The surface this nanobody covers on a bacterial peptidyl-prolyl cis-trans isomerase is a pocket lined with aromatic side chains, bordered by a glycine-rich loop and a patch of charged residues. All structures and binding effects described here are inferred by computation, and none has been measured.

Target sequence: MAEITTESGLIYEDVTPGTGDEAKAGQRVSVHYTGWLTDGTKFDSSKDRNDPFAFPLGAGHVIKGWDEGVQGMKTGGVRKLTIPPHLGYGARGAGGVIPPNATLVFEVELLQVS

Starting nanobody: QLQLVESGGGLVQPGGSLRLSCEASGSIKINDILAWYRQAPGKQRELVAWINVGGGTNYADSVKGRFTISRDNAKNTVYLQMNSLRPEDTAIYYCAAFQILSVPDRTHWGKGTPVTVSS

The two are predicted to dock like this:
Amino acid sequence: MAEITTESGLIYEDVTPGTGDEAKAGQRVSVHYTGWLTDGTKFDSSKDRNDPFAFPLGAGHVIKGWDEGVQGMKTGGVRKLTIPPHLGYGARGAGGVIPPNATLVFEVELLQVS
Amino acid sequence: QLQLVESGGGLVQPGGSLRLSCEASGSIKINDILAWYRQAPGKQRELVAWINVGGGTNYADSVKGRFTISRDNAKNTVYLQMNSLRPEDTAIYYCAAFQILSVPDRTHWGKGTPVTVSS
Repeated sequence: MAEITTESGLIYEDVTPGTGDEAKAGQRVSVHYTGWLTDGTKFDSSKDRNDPFAFPLGAGHVIKGWDEGVQGMKTGGVRKLTIPPHLGYGARGAGGVIPPNATLVFEVELLQVS
Repeated sequence: QLQLVESGGGLVQPGGSLRLSCEASGSIKINDILAWYRQAPGKQRELVAWINVGGGTNYADSVKGRFTISRDNAKNTVYLQMNSLRPEDTAIYYCAAFQILSVPDRTHWGKGTPVTVSS
């Protein structure tokens, strides 16, 4: 599938289109995800803890690239997100695990919309 | 309330070993990335090692081959085995736990355990 670059600079690609309910701001979503740095370092995965991650979409509870990038996914879909620093952790990074000015790559599987 | 409590620090001779422990208590499960940091007098706090839930690890170059981070998820505990200690390892060692995705960034810090490597 083709990559899309949004107005904000977020890049996404639907690896597997979903067929179920569409995720919209204001809804609660449940996902599995894996996150990498651009050098291939995997820093986190909900699959490693066998525990889907749930959050209120569009509410500022997650990094901006997620609040934008998960919207419009449909249940059963897998979306790759490439998140520039200003939509992630910016110049500050996160505890040295996410370096300053890092581009983040995620694969997100939408499990449920409520 | 989340608490991270480090233990195992102390005075040790060069070439010696210490094992640091960090036990989490309170409402937060150790489902996050766990890390050890250190801060020597007059220096900025620096990352020593981290371990993710899946057991993937990363080390600062200055400690590779000498330090080993590990975790016991059932005990909500992270360990740092420090071997072949050198005077430059002298610092206060801090345990940290953080959730990468959450905003605002919610890193939880321990109070620190001092390690002194001296003759």

Residues are numbered sequentially along each chain, not by an antibody scheme. The binder's CDR3 reaches into the pocket, among target Y33, F53, W66 and F106. CDR1 and CDR2 meet target F43, R49 and V97, while the framework rests against target G95 and G96. Each mutant is made from, and compared with, the best design so far, initially the starting nanobody.

What does I33A, in CDR1, do to binding?

Result: Predicted binding is weaker. Binder I33 rests against target V97, and alanine is probably too short to reach it, though the mutant cannot be placed reliably on the target.

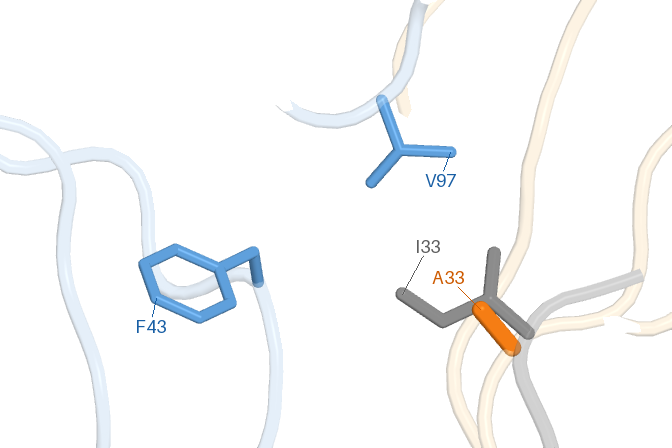
I33A beside target F43 and V97, with the old side chain gray, the new one orange and target residues blue. Dashes in these pictures mark polar contacts in a single prediction; the text counts only contacts that most of the models share.

How does G54V, in CDR2, fare?

Result: It scores below the starting design. Binder G54 only grazes target D48, and the mutant's binding mode is uncertain. The loop may need glycine's small size or backbone freedom.

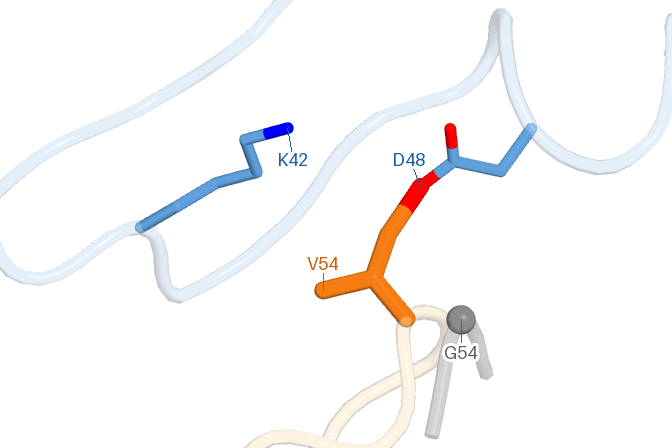
G54V with target K42 and D48.

What follows from V53E, also in CDR2?

Result: The mutant is predicted to bind more weakly. Binder V53 lies against target R49, which a glutamate might pair with, but no dependable model of the complex emerges. Its length, or repulsion from nearby target D48, could be responsible.

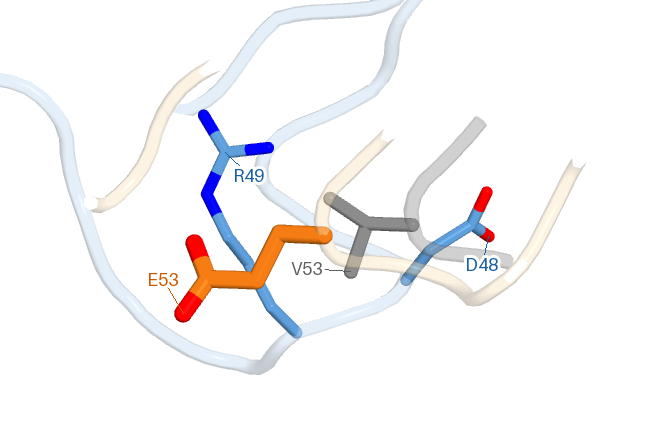
V53E with target D48 and R49.

What happens with I100V+L101S in CDR3?

Result: The pair is predicted to destabilize the complex. Binder I100 contacts target F43, V97 and I98, while L101 sits among the pocket's aromatic rings. Smaller side chains, one of them polar, presumably bury less hydrophobic surface, but the mutant's placement is uncertain and neither mutation can be blamed alone.

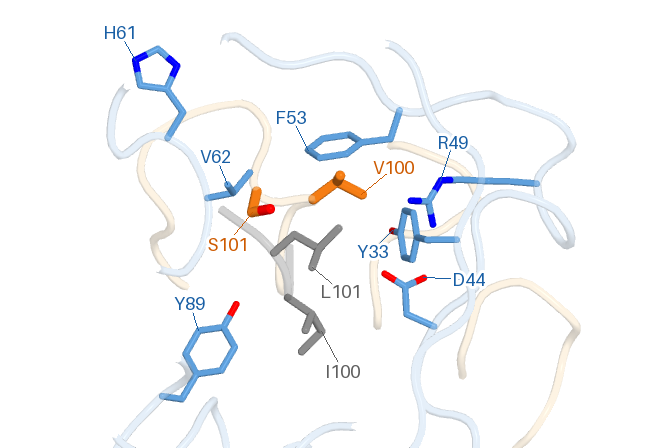
I100V+L101S laid onto the earlier design's pose, with target residues including Y33, F53 and Y89.

How does W50I, in CDR2, compare?

Result: It scores below the starting design. Binder W50 spans target T41, F43 and V97. The mutant has no trustworthy pose, but isoleucine seems unlikely to cover as much as the broad indole ring.

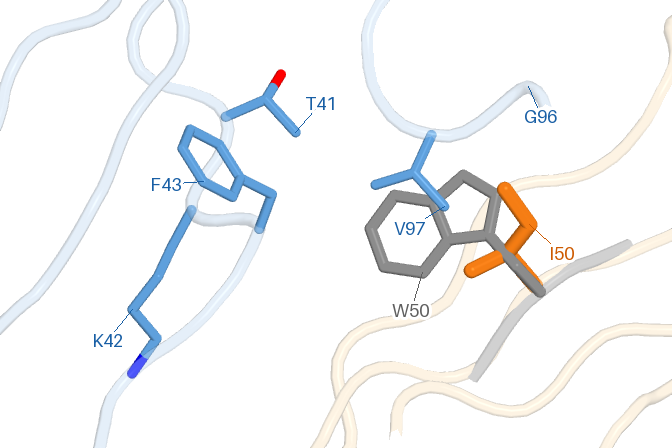
W50I with target T41, F43, V97 and their neighbors.

What is the effect of V53S in CDR2?

Result: Predicted binding is stronger, and this mutant becomes the best design so far. Serine keeps valine's contact with target R49 and adds a hydrogen bond to the backbone of target S45. A small, neutral hydroxyl side chain appears to suit this polar edge where glutamate does not.

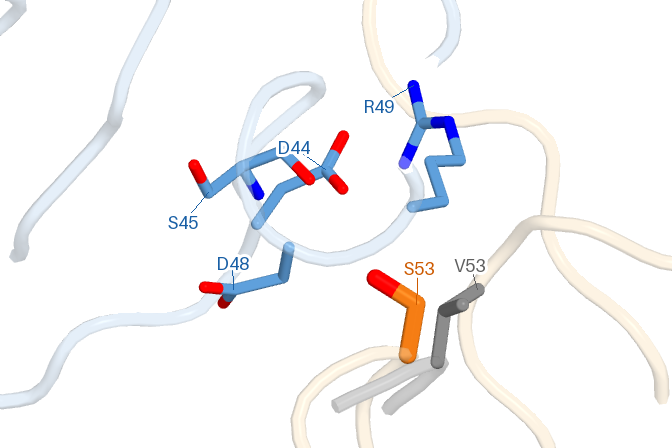
V53S with target D44, S45, D48 and R49.

What does F98I+S102L do in CDR3?

Result: The mutant is predicted to bind more tightly, and both mutations are carried forward alongside V53S. Binder F98 presses on target G95 and V97, which isoleucine only brushes. Binder S102 skims target H61 and Y89, whereas leucine settles against target F53. Elsewhere, binder V103 gains contact with target H61 and binder D105 with target Y89, while binder S53 stops packing against target R49. The new hydrophobic contact may help, but the two mutations' contributions cannot be separated.

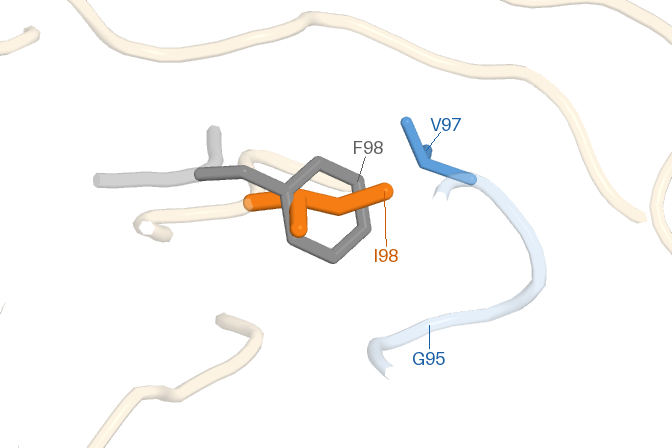
F98I with target G95 and V97.

How does the complex respond to L101F in CDR3?

Result: Predicted binding is weaker. Phenylalanine keeps leucine's backbone hydrogen bonds to target I63 and Y89 and its contacts with Y33 and W66, but trades target F53 for F106. Binder N31 also loses its packing against target R49. The larger ring may fit the pocket only by shifting the binder.

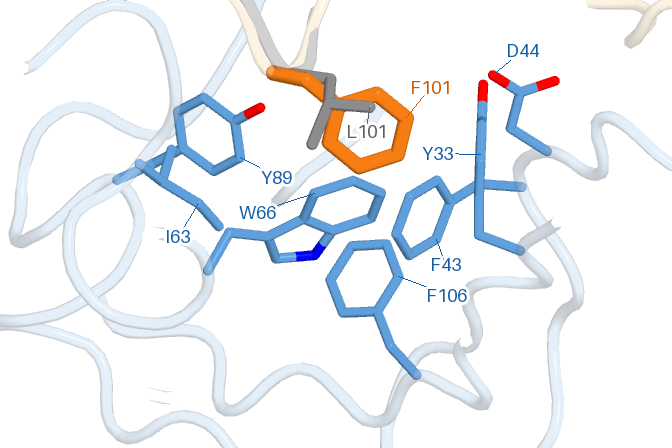
L101F among target residues including Y33, I63, W66 and F106.

What about I100Y, one position earlier?

Result: It scores below the best design so far. Tyrosine retains the contact with target F43 and adds hydrogen bonds to target Y33, D44 and, through its backbone, Y89. However, binder D105 loses a salt bridge with target R92. The added bonds may not repay that loss and the cost of burying a hydroxyl.

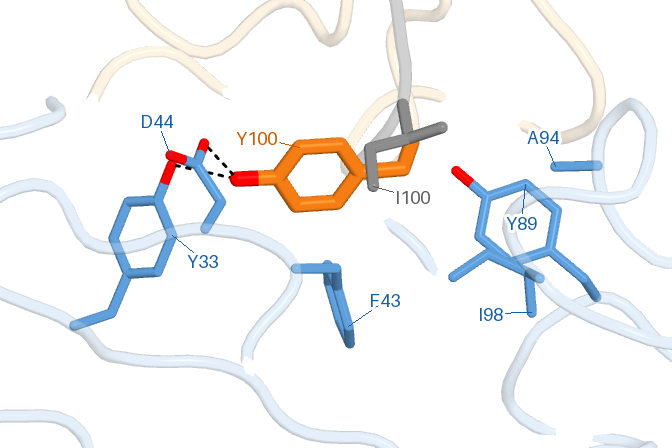
I100Y among target residues including Y33, F43, D44 and Y89.

Where does V103E, in CDR3, rank?

Result: Predicted binding is about the same, so valine stays. Both side chains lie against target H61, V62 and I63, and the backbone hydrogen bond with H61 persists. Glutamate's methylene groups probably stand in for valine.

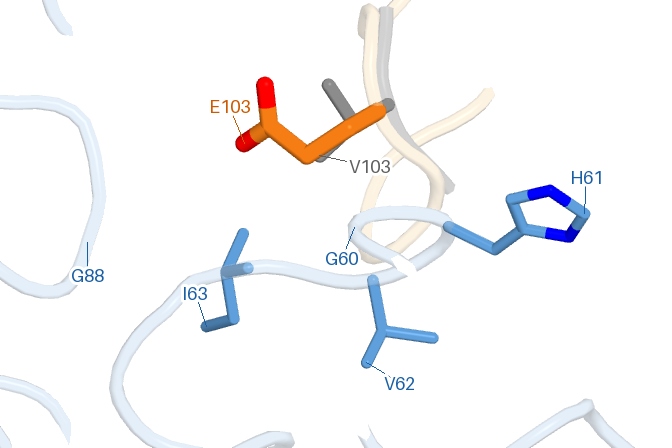
V103E with target G60, H61, V62, I63 and G88.

What does I30D do in CDR1?

Result: The mutant scores about level and is not kept. Binder I30 hardly reaches target R49 and D51, while aspartate contacts R49 but brings its negative charge close to D51, effects that may cancel. In CDR3, the backbone hydrogen bond to target Y89 passes from binder L101 to I100, and L101 loses its bond with target I63.

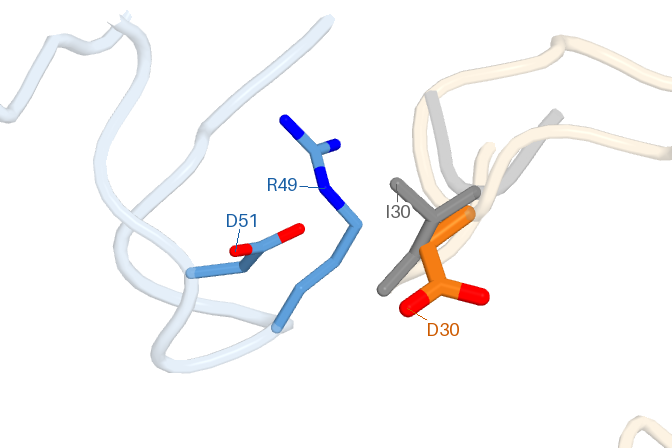
I30D with target R49 and D51.

How does I30Y compare?

Result: Predicted binding is essentially unchanged, and isoleucine remains. Tyrosine makes no lasting contact with the target, so there is probably little for its ring to contribute.

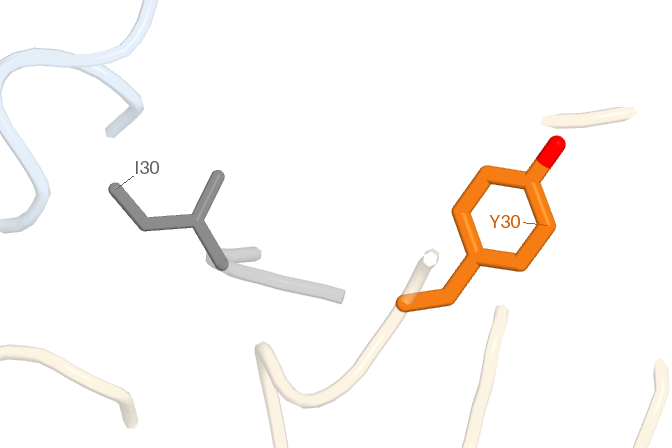
I30Y with the old binder laid onto the new pose and no target residue close enough to draw.

And I30V?

Result: It scores about the same and is set aside. Valine does rest against target R49, but the similar outcomes for acidic, aromatic and aliphatic residues suggest that binder position 30 is peripheral.

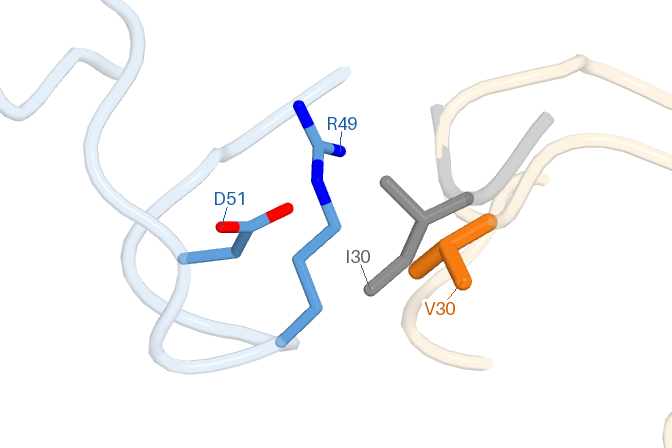
I30V with target R49 and D51.

What follows from V103A in CDR3?

Result: Predicted binding holds steady, and valine is retained. Alanine gives up packing against target H61 and I63 but keeps V62 and the backbone hydrogen bond with H61. That bond may matter more than the side chain.

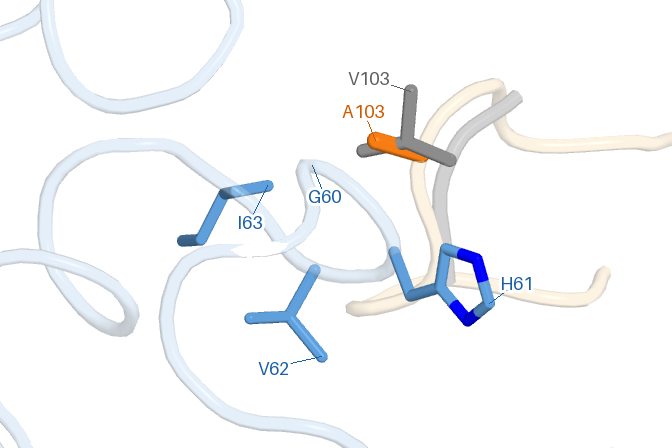
V103A with target G60, H61, V62 and I63.

How does I33V+V103I, spanning CDR1 and CDR3, fare?

Result: The mutant is predicted to bind more weakly. Binder V33 still reaches target V97, but I103 only skims target G60, H61 and V62 and lacks the backbone hydrogen bond. Losing a bond that glutamate and alanine both preserve is a plausible cause, although I33V may contribute too.

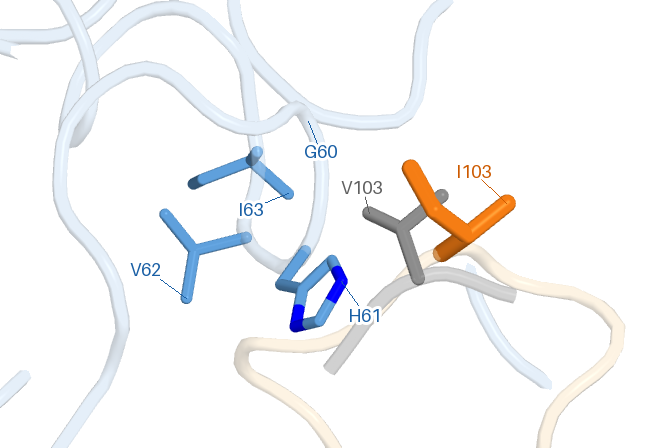
V103I with target G60, H61, V62 and I63.

What is the effect of I98Q in the binder's CDR3?

Result: It is predicted to destabilize the complex. Like isoleucine, glutamine makes only glancing contact around target G95 and V97, so its own contacts explain little. The effect may be indirect, since binder N52 loses contact with target F43 and binder L101 loses its backbone bond with target I63.

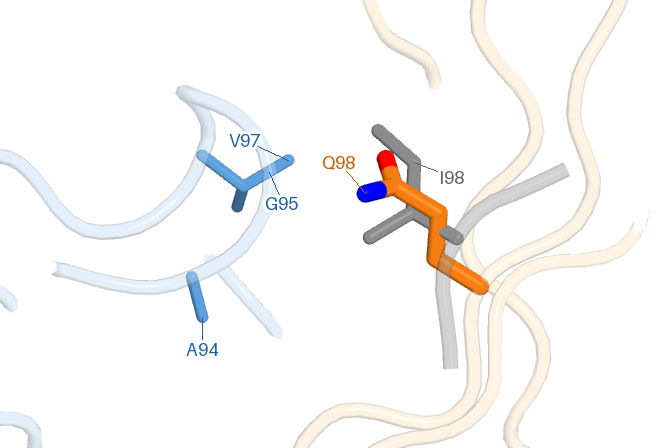
I98Q with target A94, G95 and V97.

What happens with G54R in CDR2?

Result: Predicted binding is far weaker. Arginine lies against target D48 and forms a salt bridge where glycine scarcely makes contact, while binder N52 loses its packing against target F43. Together with G54V, this suggests that a bulky side chain here disturbs the loop more than a charge pair can repay.

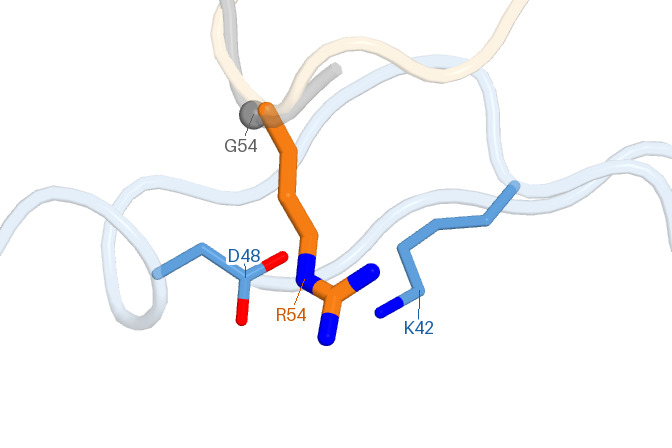
G54R with target K42 and D48.

How does P104R, in CDR3, compare?

Result: It is predicted to stabilize the complex and is kept. Neither proline nor arginine touches the target consistently, so direct contacts do not explain the gain. Binder I33 and I100 gain contact with target D44, binder S53 exchanges a hydrogen bond to target R49 for one to the S45 backbone, and binder L101 loses its bond to target Y89. Removing proline's constraint may let the loop settle differently.

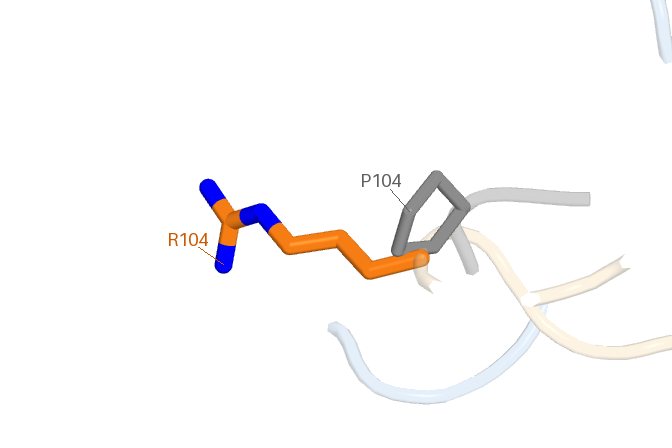
P104R, with no target residue close enough to draw.

The best design overall carries V53S+F98I+S102L+P104R and is predicted to bind far more tightly than the starting nanobody, with a confidently modelled interface.

Final sequence: QLQLVESGGGLVQPGGSLRLSCEASGSIKINDILAWYRQAPGKQRELVAWINSGGGTNYADSVKGRFTISRDNAKNTVYLQMNSLRPEDTAIYYCAAIQILLVRDRTHWGKGTPVTVSS

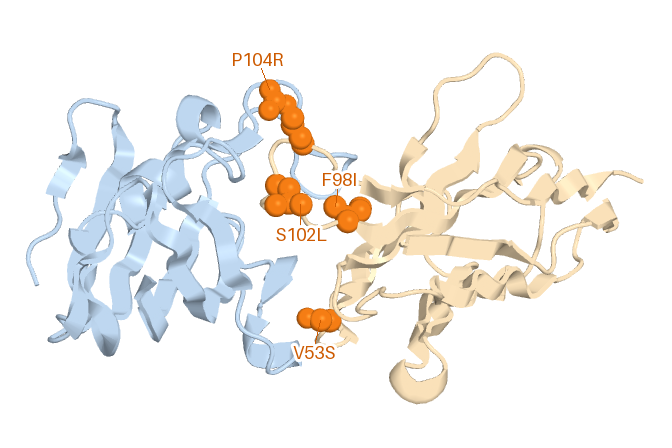
The whole final complex, with the target pale blue, the binder pale orange and side chains that differ from the start as orange spheres.

Against this target, the predictions favor an aliphatic CDR3 tip, with binder L101 in the aromatic pocket and I100 against target F43, V97 and I98. An aromatic replacement at either position scores lower, as does shrinking both. Backbone hydrogen bonds from binder L101 and V103 to target I63 and H61 appear to hold that tip in place. Around it, the models prefer broad W50 and hydrophobic I33 over target V97, while framework Y37 and L47 cover the glycine-rich loop.

At the charged edge, they favor small binder residues: a hydrogen-bonding serine at 53 and glycine at 54. In CDR3, I98 and L102 are favored as a pair, and arginine is preferred to proline at 104. Position 30 is tolerant, and 103 accepts alanine or glutamate. The predictions argue against glutamate at 53, glutamine at 98 and bulk at 54, even when that bulk brings a salt bridge.